Mutations in a nanobody designed against a bacterial DUF1311 domain-containing protein

Target, a bacterial DUF1311 domain-containing protein: MLFVLPGQGVGEEKGEKHPIDVWVDKCFDQAPQEYSLTQDLAILKCLAQAYEMWDKELNKVYKKLMQQLNRTEKKLLKDSQRKWLVYRDAEFKFIDTWQDLPGFDAAFLRYTRKIEIIRSRVSQLELYLRKDTEE

Starting nanobody, numbered sequentially along its chain: QVKLEESGGGLVQAGGSLRLSCAASGRTSDLFKMGWFRQTPGKERELVAAIYWRLGSTHYADSVKGRFTISRDNAKSTVYLQMNSLKPEDTAVYYCAALLYLAGAYYWGPGTQVTVSS

Here is the predicted structure of the unmutated complex.
């Protein structure tokens, strides 16, 4: 039985944002300051880039985790991830089809809902990562 | 999760002024946009004014431009609507709304009645 040492197993704390979320805040801050189509497009570009950053982060975390796993664990995680990708694609299709708002706000929410699906999976996989420790 | 509370509604004569306030509480760190909608019985909610939380840029419906001013206090997570030169057609329930980046949804306040008598 493994015991968790004091101060271990705690994720991001005290209101600190993930570096990608910090990047998004800064990207939004750099948008044109006047209300316009140009401002709206700059915001959506930030979200498109955030989506790509989260997708890359997912692949990075998955590969790092796979390097830590034994043969049986690798097989189980690979199957879990394959099934998660099927879920992701189905949910993305629903998000793209569901009409709840017009215009910019709809596009904004479609991006943020998709980003959250990926972000949530990253967070889940990060819980499985072993930190470097000397034994 | 965010909770919105409006205040400042009431009865006023045409030509008068009112100031609405809306305080956001809960997880407000990812507020993207806040604003005001209004609704009369039998009609859909219509946008009155919006403010982009971090940028400070504002947008107004044509019917209120020059009469209404939206502003914010970021430290208090509060948005204000200064309504001047009020007309009977401004009579409605006014709803505060917030759009958050991570929540993927609009949040709505319970609404406050504004009545402008002729």
């Amino acid at each position: 039985m493994l015991f968790v040492l004091p101060g271990q197993g705690v994720g991001e704390e005290k209101g600190e944002k993930h570096p990608i979320d910090v990047w998004v805040d800064k990207c939004f801050d750099q948008a044109p300051q006047e209300y316009s189509l140009t401002q709206d497009l700059a915001i959506l570009k930030c979200l498109a880039q955030a989506y790509e950053m989260w997708d890359k982060e997912l692949n990075k975390v998955y590969k790092k985790l796979m390097q830590q796993l034994n043969r049986t664990e690798k097989k189980l995680l690979k199957d879990s991830q394959r099934k998660w990708l099927v879920y992701r694609d189905a949910e993305f299709k629903f998000i793209d089809t569901w009409q709840d708002l017009p215009g910019f706000d709809a596009a904004f929410l479609r991006y943020t809902r998709k980003i959250e699906i990926i972000r949530s999976r990253v967070s889940q996989l990060e819980l499985y990562l072993r930190k470097d420790t000397e034994e | 999760q965010v909770k919105l509370e409006e205040s400042g509604g009431g009865l006023v004569q045409a030509g008068g002024s009112l100031r609405l306030s809306c305080a956001a509480s809960g997880r407000t760190s990812d507020l993207f946009k806040m604003g005001w909608f209004r609704q009369t019985p039998g009609k859909e909610r219509e946008l009155v004014a919006a403010i982009y939380w971090r940028l400070g840029s504002t947008h107004y419906a044509d019917s209120v431009k020059g009469r209404f001013t939206i502003s914010r206090d970021n430290a208090k997570s509060t948005v204000y609507l200064q309504m001047n030169s009020l007309k009977p057609e401004d009579t409605a329930v006014y709803y505060c709304a917030a759009l958050l980046y991570l929540a993927g949804a609009y949040y709505w306040g319970p609404g406050t009645q504004v009545t402008v008598s002729s």

All structures and binding outcomes here are computed predictions, and none comes from an assay.

Round 1. G104N+Y106N is predicted to make the binder hold the target far less tightly. In the parent sequence, the backbone of CDR3 Gly104 hydrogen-bonds to target Arg113, while Tyr106 lies against target Leu101 and hydrogen-bonds to Asp105. The variant cannot be placed reliably, so its contacts are unknown. The parent sequence is kept.

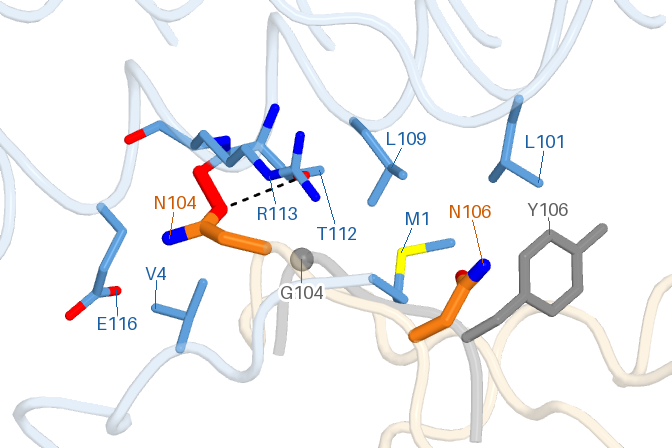
G104N+Y106N near target Leu101, Leu109 and Arg113, with old side chains gray, new ones orange and target residues blue. Each close-up shows one of several predicted models, with close polar atoms joined by dashes; the text counts only contacts that most of the models share.

Round 2. The modelled interaction of the Y101W+L102M variant gains strength over the parent sequence. In CDR3, Trp101 retains tyrosine's contacts with target Val24, Phe28 and Thr112, trades Leu47 for Asp21 and Phe108, and hydrogen-bonds to Asp25. Met102 adds target Lys17 and Asp21 to leucine's Arg119 contact and forms a backbone hydrogen bond to Arg119. Broader coverage of the target's helices may explain the gain. Both mutations carry forward.

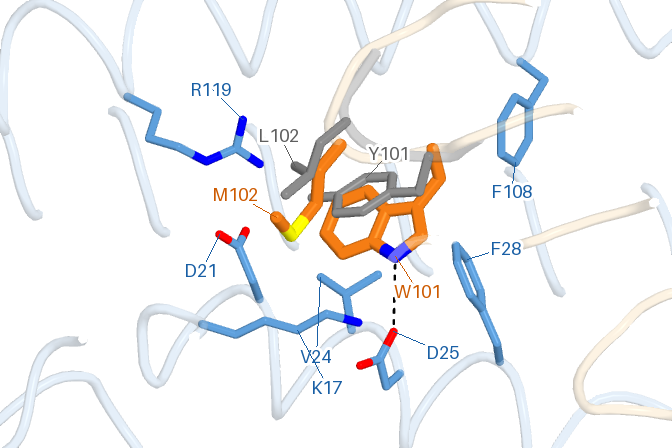
Y101W+L102M with target Lys17, Asp21, Val24, Asp25, Phe28, Phe108 and Arg119.

Round 3. For R27S+F32Q, the predicted effect on binding is strongly unfavorable, and no dependable binding mode emerges. In CDR1, Arg27 has no lasting target contact, whereas Phe32 sits among target Phe28, Ile43, Phe104 and Phe108. Polar glutamine in that hydrophobic cluster is the likelier cause. Neither mutation is kept.

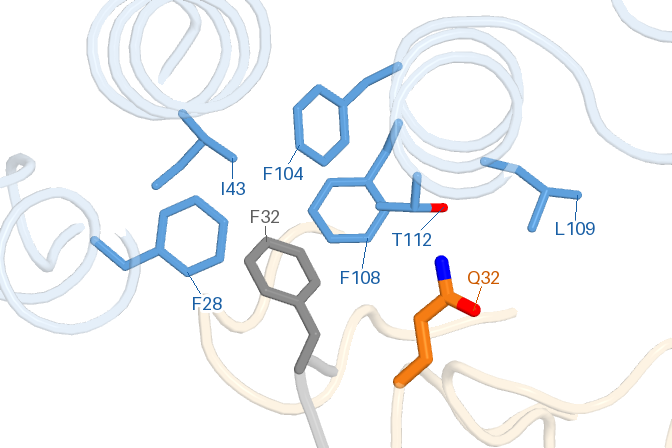
F32Q with target Phe28, Ile43, Phe104 and Phe108.

Round 4. As a result of Y52R+G104P, predicted affinity rises. In CDR2, Arg52 replaces tyrosine's hydrogen bond to target Asp40 with a salt bridge, hydrogen-bonds to Gln39, keeps Tyr35 and exchanges Ile43 for Phe104. Binder Pro104 gives up the backbone bond to target Arg113 but rests against Thr112, Arg113 and Glu116, while binder Met102 loses its packing with Arg119. Charge pairing and a stiffer CDR3 could each contribute. Both mutations join the parent sequence.

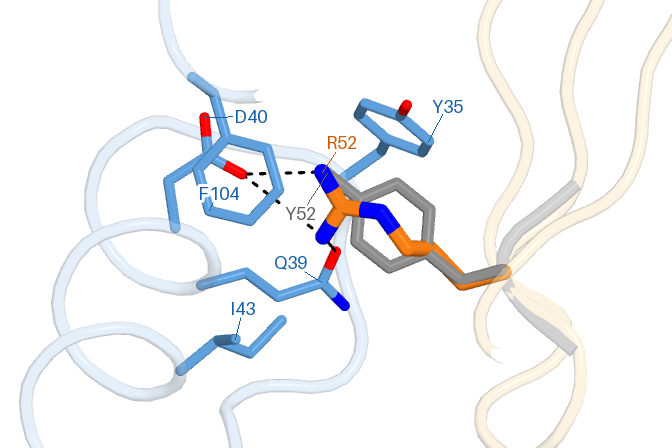
Y52R with target Tyr35, Gln39, Asp40, Ile43 and Phe104.

Round 5. Taken as a pair, R52I+W101Y appears to disfavor binding in the model. Binder Ile52 cannot form the salt bridge to target Asp40 and only grazes Gln39. Binder Tyr101 contacts target Val24, Leu47 and Thr112 but lacks tryptophan's hydrogen bond to Asp25 and its contacts with Asp21, Phe28 and Phe108. Either loss could account for the decline, and the parent sequence stands.

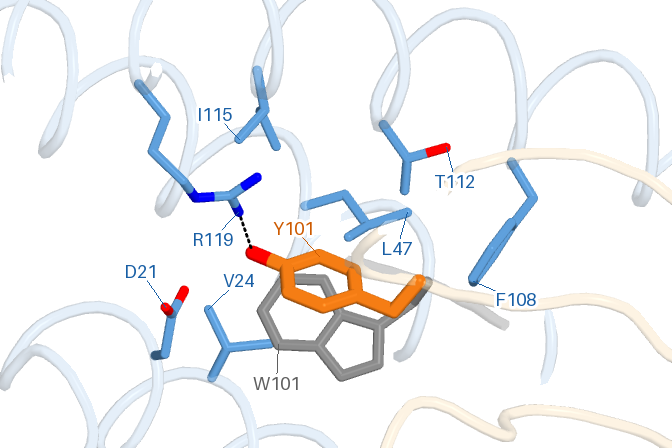
W101Y with target Asp21, Val24, Leu47, Phe108 and Thr112.

Round 6. Modelling of L55F+M102G places its binding above that of the parent sequence. In CDR2, Phe55 leaves target Asp29, keeps Gln39 and reaches Phe28, Gln33 and Ile43, a more hydrophobic setting that plausibly suits its ring. Binder Gly102 sheds methionine's contacts with target Lys17 and Asp21 and hydrogen-bonds to Thr112 through its backbone. Elsewhere, binder Arg54 gains a salt bridge to target Asp25, while binder Phe32 and Trp101 lose some packing. Both mutations carry forward.

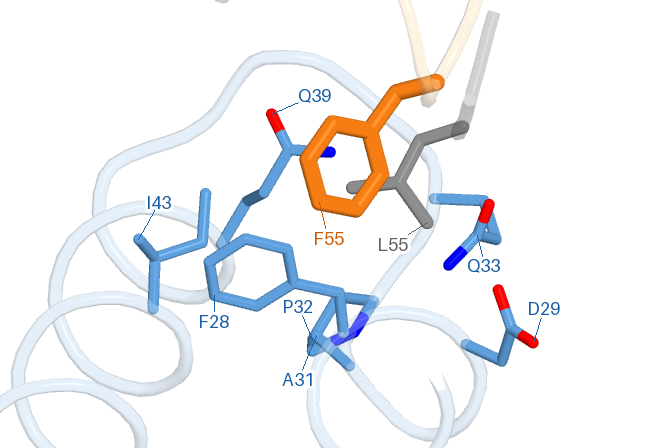
L55F with target Phe28, Asp29, Gln33, Gln39 and Ile43.

Round 7. Put simply, R27K+A103G is predicted to tighten binding. Binder residue 27 makes no lasting target contact as arginine or lysine, and residue 103 only brushes target Leu109 and Arg113 as alanine or glycine. Binder Arg54 even loses a hydrogen bond to the target Asp25 backbone, and Pro104 loosens from target Trp98. The contacts do not explain the gain. Both mutations enter the parent sequence.

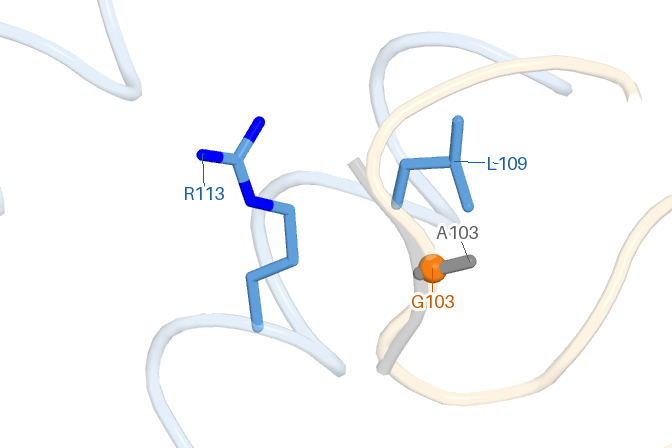
A103G with target Leu109 and Arg113.

Round 8. The computed interaction of the W101Y+P104G variant is much weaker than that of the parent sequence. Binder Trp101 by now lies against target Val24, Leu47, Thr112 and Ile115 and hydrogen-bonds to Glu116, whereas Tyr101 contacts only Phe28 and Phe108. Binder residue 104 is peripheral either way, though a third consecutive glycine may leave CDR3 too flexible. The variant is discarded.

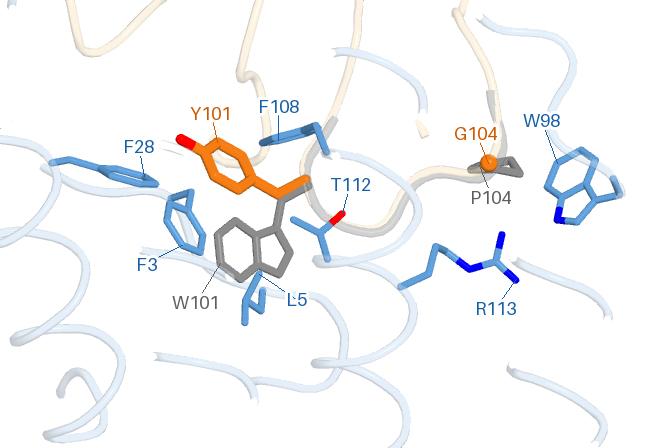
W101Y+P104G with target Phe28, Trp98, Phe108, Thr112 and Arg113.

Round 9. For F55H+L99K, the expected effect on binding is strongly unfavorable, with no trustworthy placement on the target. Binder Phe55 normally meets target Phe28 and Ile43, and Leu99 in CDR3 lies against target Asp105, Phe108 and Leu109. A more polar ring and a charged lysine probably suit these largely hydrophobic sites poorly. The parent sequence is unchanged.

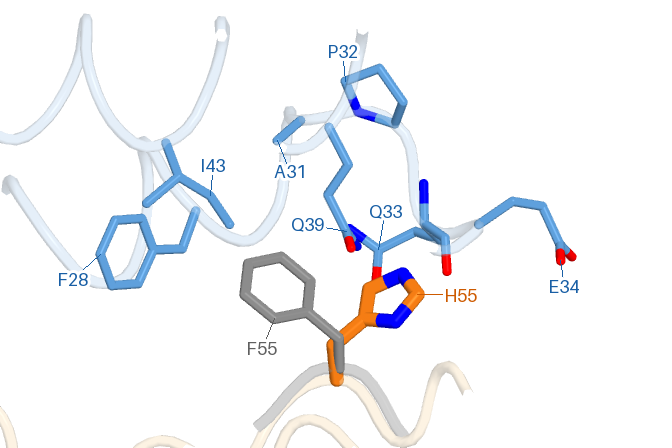
F55H, laid onto the parent sequence's pose, with target Phe28, Gln33, Gln39 and Ile43.

Round 10. As a result of K33R+T58I, predicted affinity stays about the same. In CDR1, Arg33 preserves lysine's salt bridge to target Asp105 but loses its hydrogen bond and packing with Tyr35. Binder residue 58 only skims target Tyr35 in either form, and binder Pro104 gains a backbone hydrogen bond to target Gln99. The retained positive charge may be what matters. The parent sequence is kept.

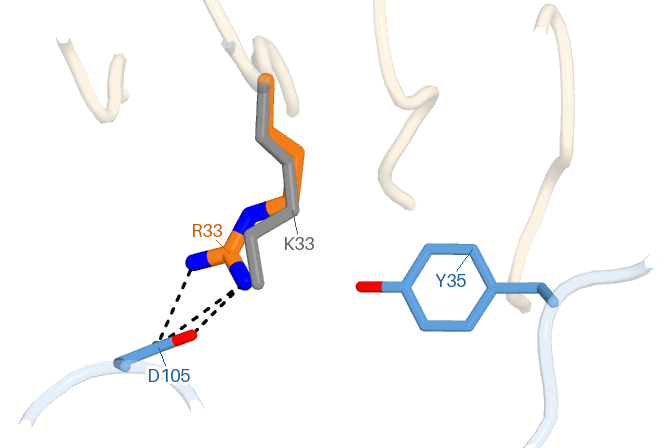
K33R with target Tyr35 and Asp105.

Round 11. Taken together, L99Q+L100Y appears to disfavor binding strongly, and the prediction settles on no reliable complex. Binder Leu99 covers target Phe108 and Leu109, which Leu100 touches only lightly. As in round 9, a polar residue at 99 may be the problem, although the bulkier Tyr100 could also interfere. Neither mutation is kept.

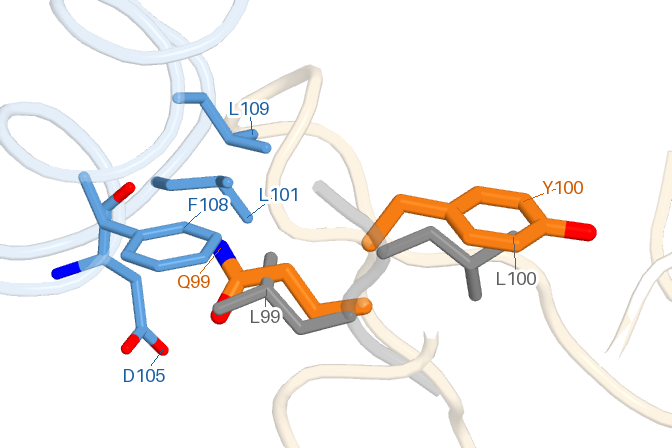
L99Q+L100Y, laid onto the parent sequence's pose, with target Leu101, Asp105, Phe108 and Leu109.

Round 12. Modelling of S57R+L100G places its binding far below that of the parent sequence. In CDR2, Arg57 hydrogen-bonds to target Tyr35 but forfeits serine's Gln39 hydrogen bond and Glu34 contact, and binder Lys33 loses its packing with Tyr35. Binder Gly100 merely grazes target Leu109. Crowding near target Tyr35 or a looser CDR3 could be responsible. The variant is dropped.

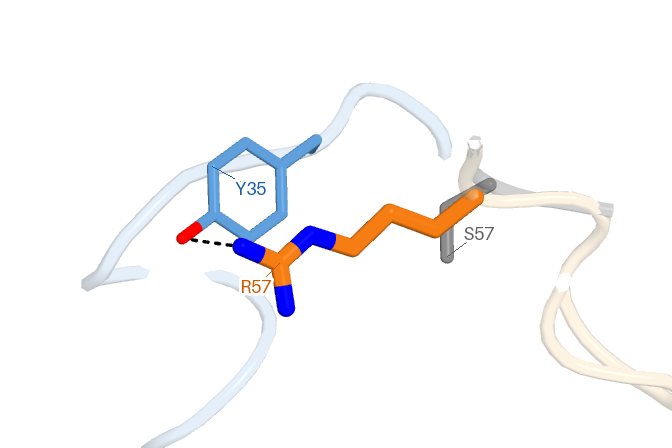
S57R with target Tyr35, the old binder laid onto the new pose.

Round 13. Put simply, F32Y+F55K is predicted to loosen binding. Binder Tyr32 stays with target Phe104 and Phe108 and swaps Ile43 for Phe28. Binder Lys55 abandons phenylalanine's contacts with target Phe28, Gln33, Gln39 and Ile43, touching Asp29 without a salt bridge. Binder Lys33, Arg52 and Arg54 also lose packing. Removing the ring at 55 seems the larger disruption. The parent sequence stands.

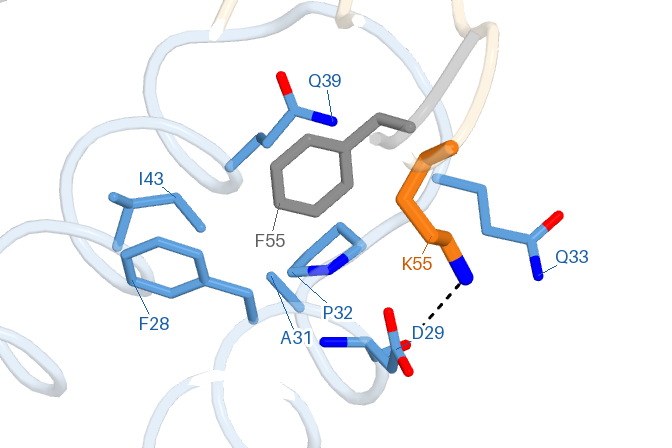
F55K with target Phe28, Asp29, Gln33, Gln39 and Ile43.

Round 14. The modelled interaction of the W101Y+Y106A variant loses much strength against the parent sequence. Binder Tyr101 still packs broadly, gaining target Phe28 and Phe108, but misses Ile115 and the Glu116 hydrogen bond. Binder Ala106 is too short to keep tyrosine's contacts with target Leu101 and Asp105, and only brushes Leu109. Both losses may contribute, and neither mutation is kept.

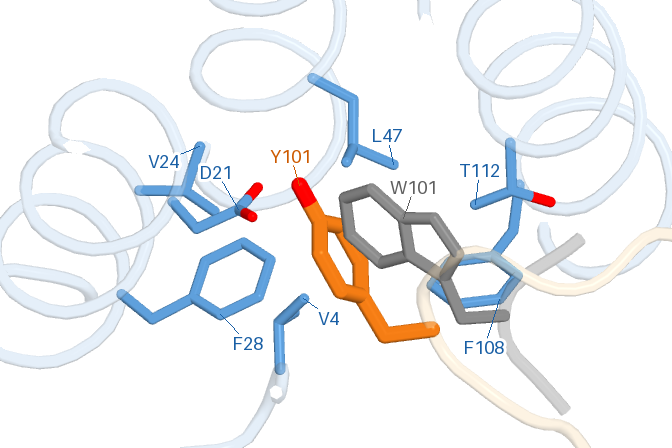
W101Y with target Val24, Phe28, Leu47, Phe108 and Thr112.

Round 15. For R52T+S57Y, the predicted effect on binding is strongly unfavorable, and the binder's position is uncertain. Binder Arg52 and Ser57 both hydrogen-bond to target Gln39 in the parent sequence. Threonine cannot replace the salt bridge to target Asp40, and tyrosine may be too large for the serine's site. The variant is discarded.

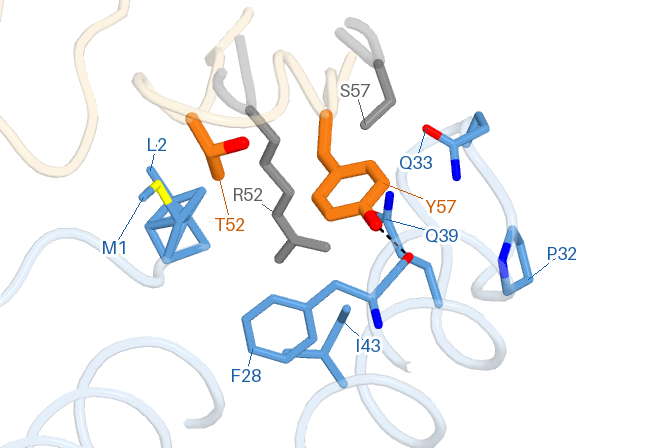
R52T+S57Y with target Phe28, Pro32, Gln33, Gln39 and Ile43.

Round 16. As a result of G103A+Y106S, expected affinity falls. Binder Ala103 remains as peripheral as glycine. Binder Ser106 has a hydroxyl but not tyrosine's reach, and loses target Leu101 and the Asp105 hydrogen bond, a plausible source of the decline. Binder Ser57 also loses its bond to target Gln39, and scattered new contacts apparently do not compensate. The parent sequence is retained.

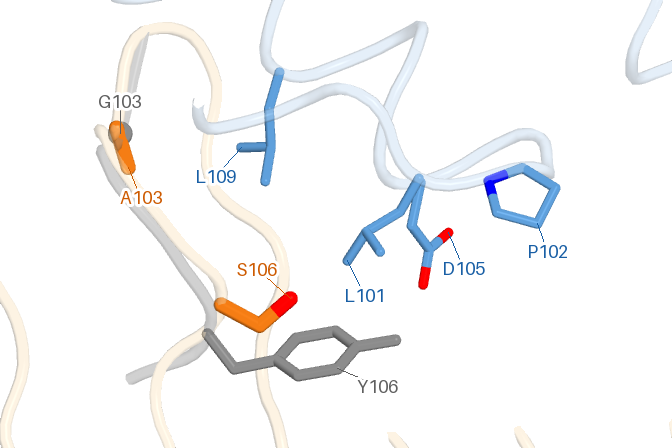
G103A+Y106S with target Leu101, Pro102, Asp105 and Leu109.

Round 17. In combination, G103V+Y106N appears to disfavor binding strongly, with no credible complex predicted. Asparagine again replaces the binder ring that meets target Leu101 and Asp105, and branched valine may restrict the CDR3 backbone at 103. Their effects cannot be separated, and neither is kept.

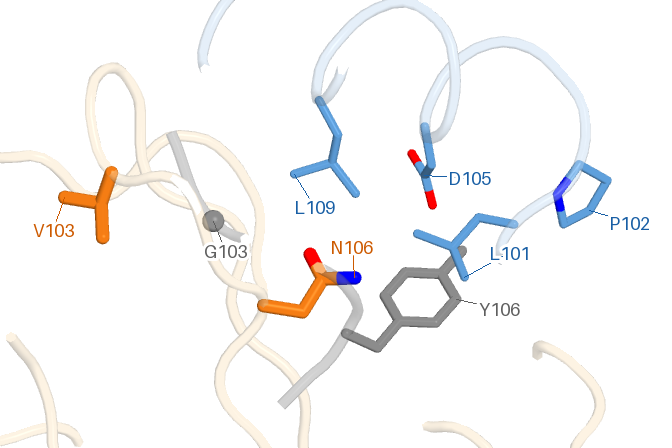
G103V+Y106N with target Leu101, Pro102, Asp105 and Leu109.

The best design is the round 7 sequence, which carries R27K+Y52R+L55F+Y101W+L102G+A103G+G104P. It has a confidently modelled interface and is predicted to bind far better than the starting nanobody.

Final sequence: QVKLEESGGGLVQAGGSLRLSCAASGKTSDLFKMGWFRQTPGKERELVAAIRWRFGSTHYADSVKGRFTISRDNAKSTVYLQMNSLKPEDTAVYYCAALLWGGPAYYWGPGTQVTVSS

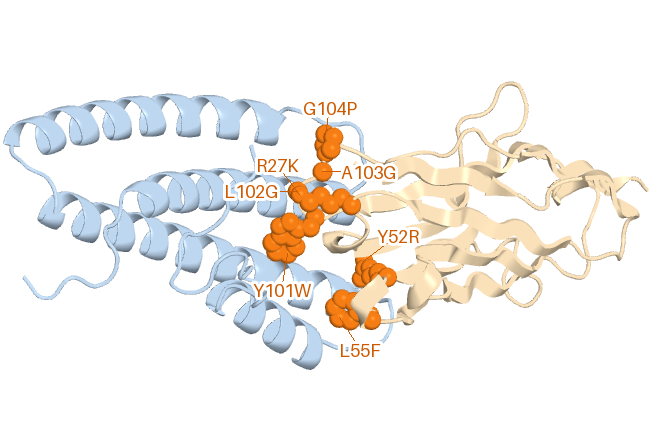
The whole final complex, with the target pale blue, the binder pale orange and side chains that differ from the start as orange spheres.

Because mutations come in pairs, preferences at single positions are inferences. The predictions favor a binder that covers the target's hydrophobic helix surfaces: Phe32 against target Ile43, Phe104 and Phe108, Phe55 against target Phe28 and Ile43, and Leu99 against target Phe108 and Leu109. They also favor Trp101 spanning target Val24 to Glu116, and Tyr106 reaching target Leu101 and Asp105.

The favored design meets the target's acidic residues with positive side chains: Lys33, or apparently arginine, for target Asp105, Arg52 for target Asp40, and the unvaried Arg54 for target Asp25 and Asp29. Small residues seem to suit binder positions 57, 102 and 103, with proline at 104.

The models argue against polar or charged replacements at binder positions 32, 55 and 99, bulk at 57, short neutral side chains at 52 and a return to tyrosine at 101. Every variant that gives up binder Tyr106 is also predicted to bind more weakly.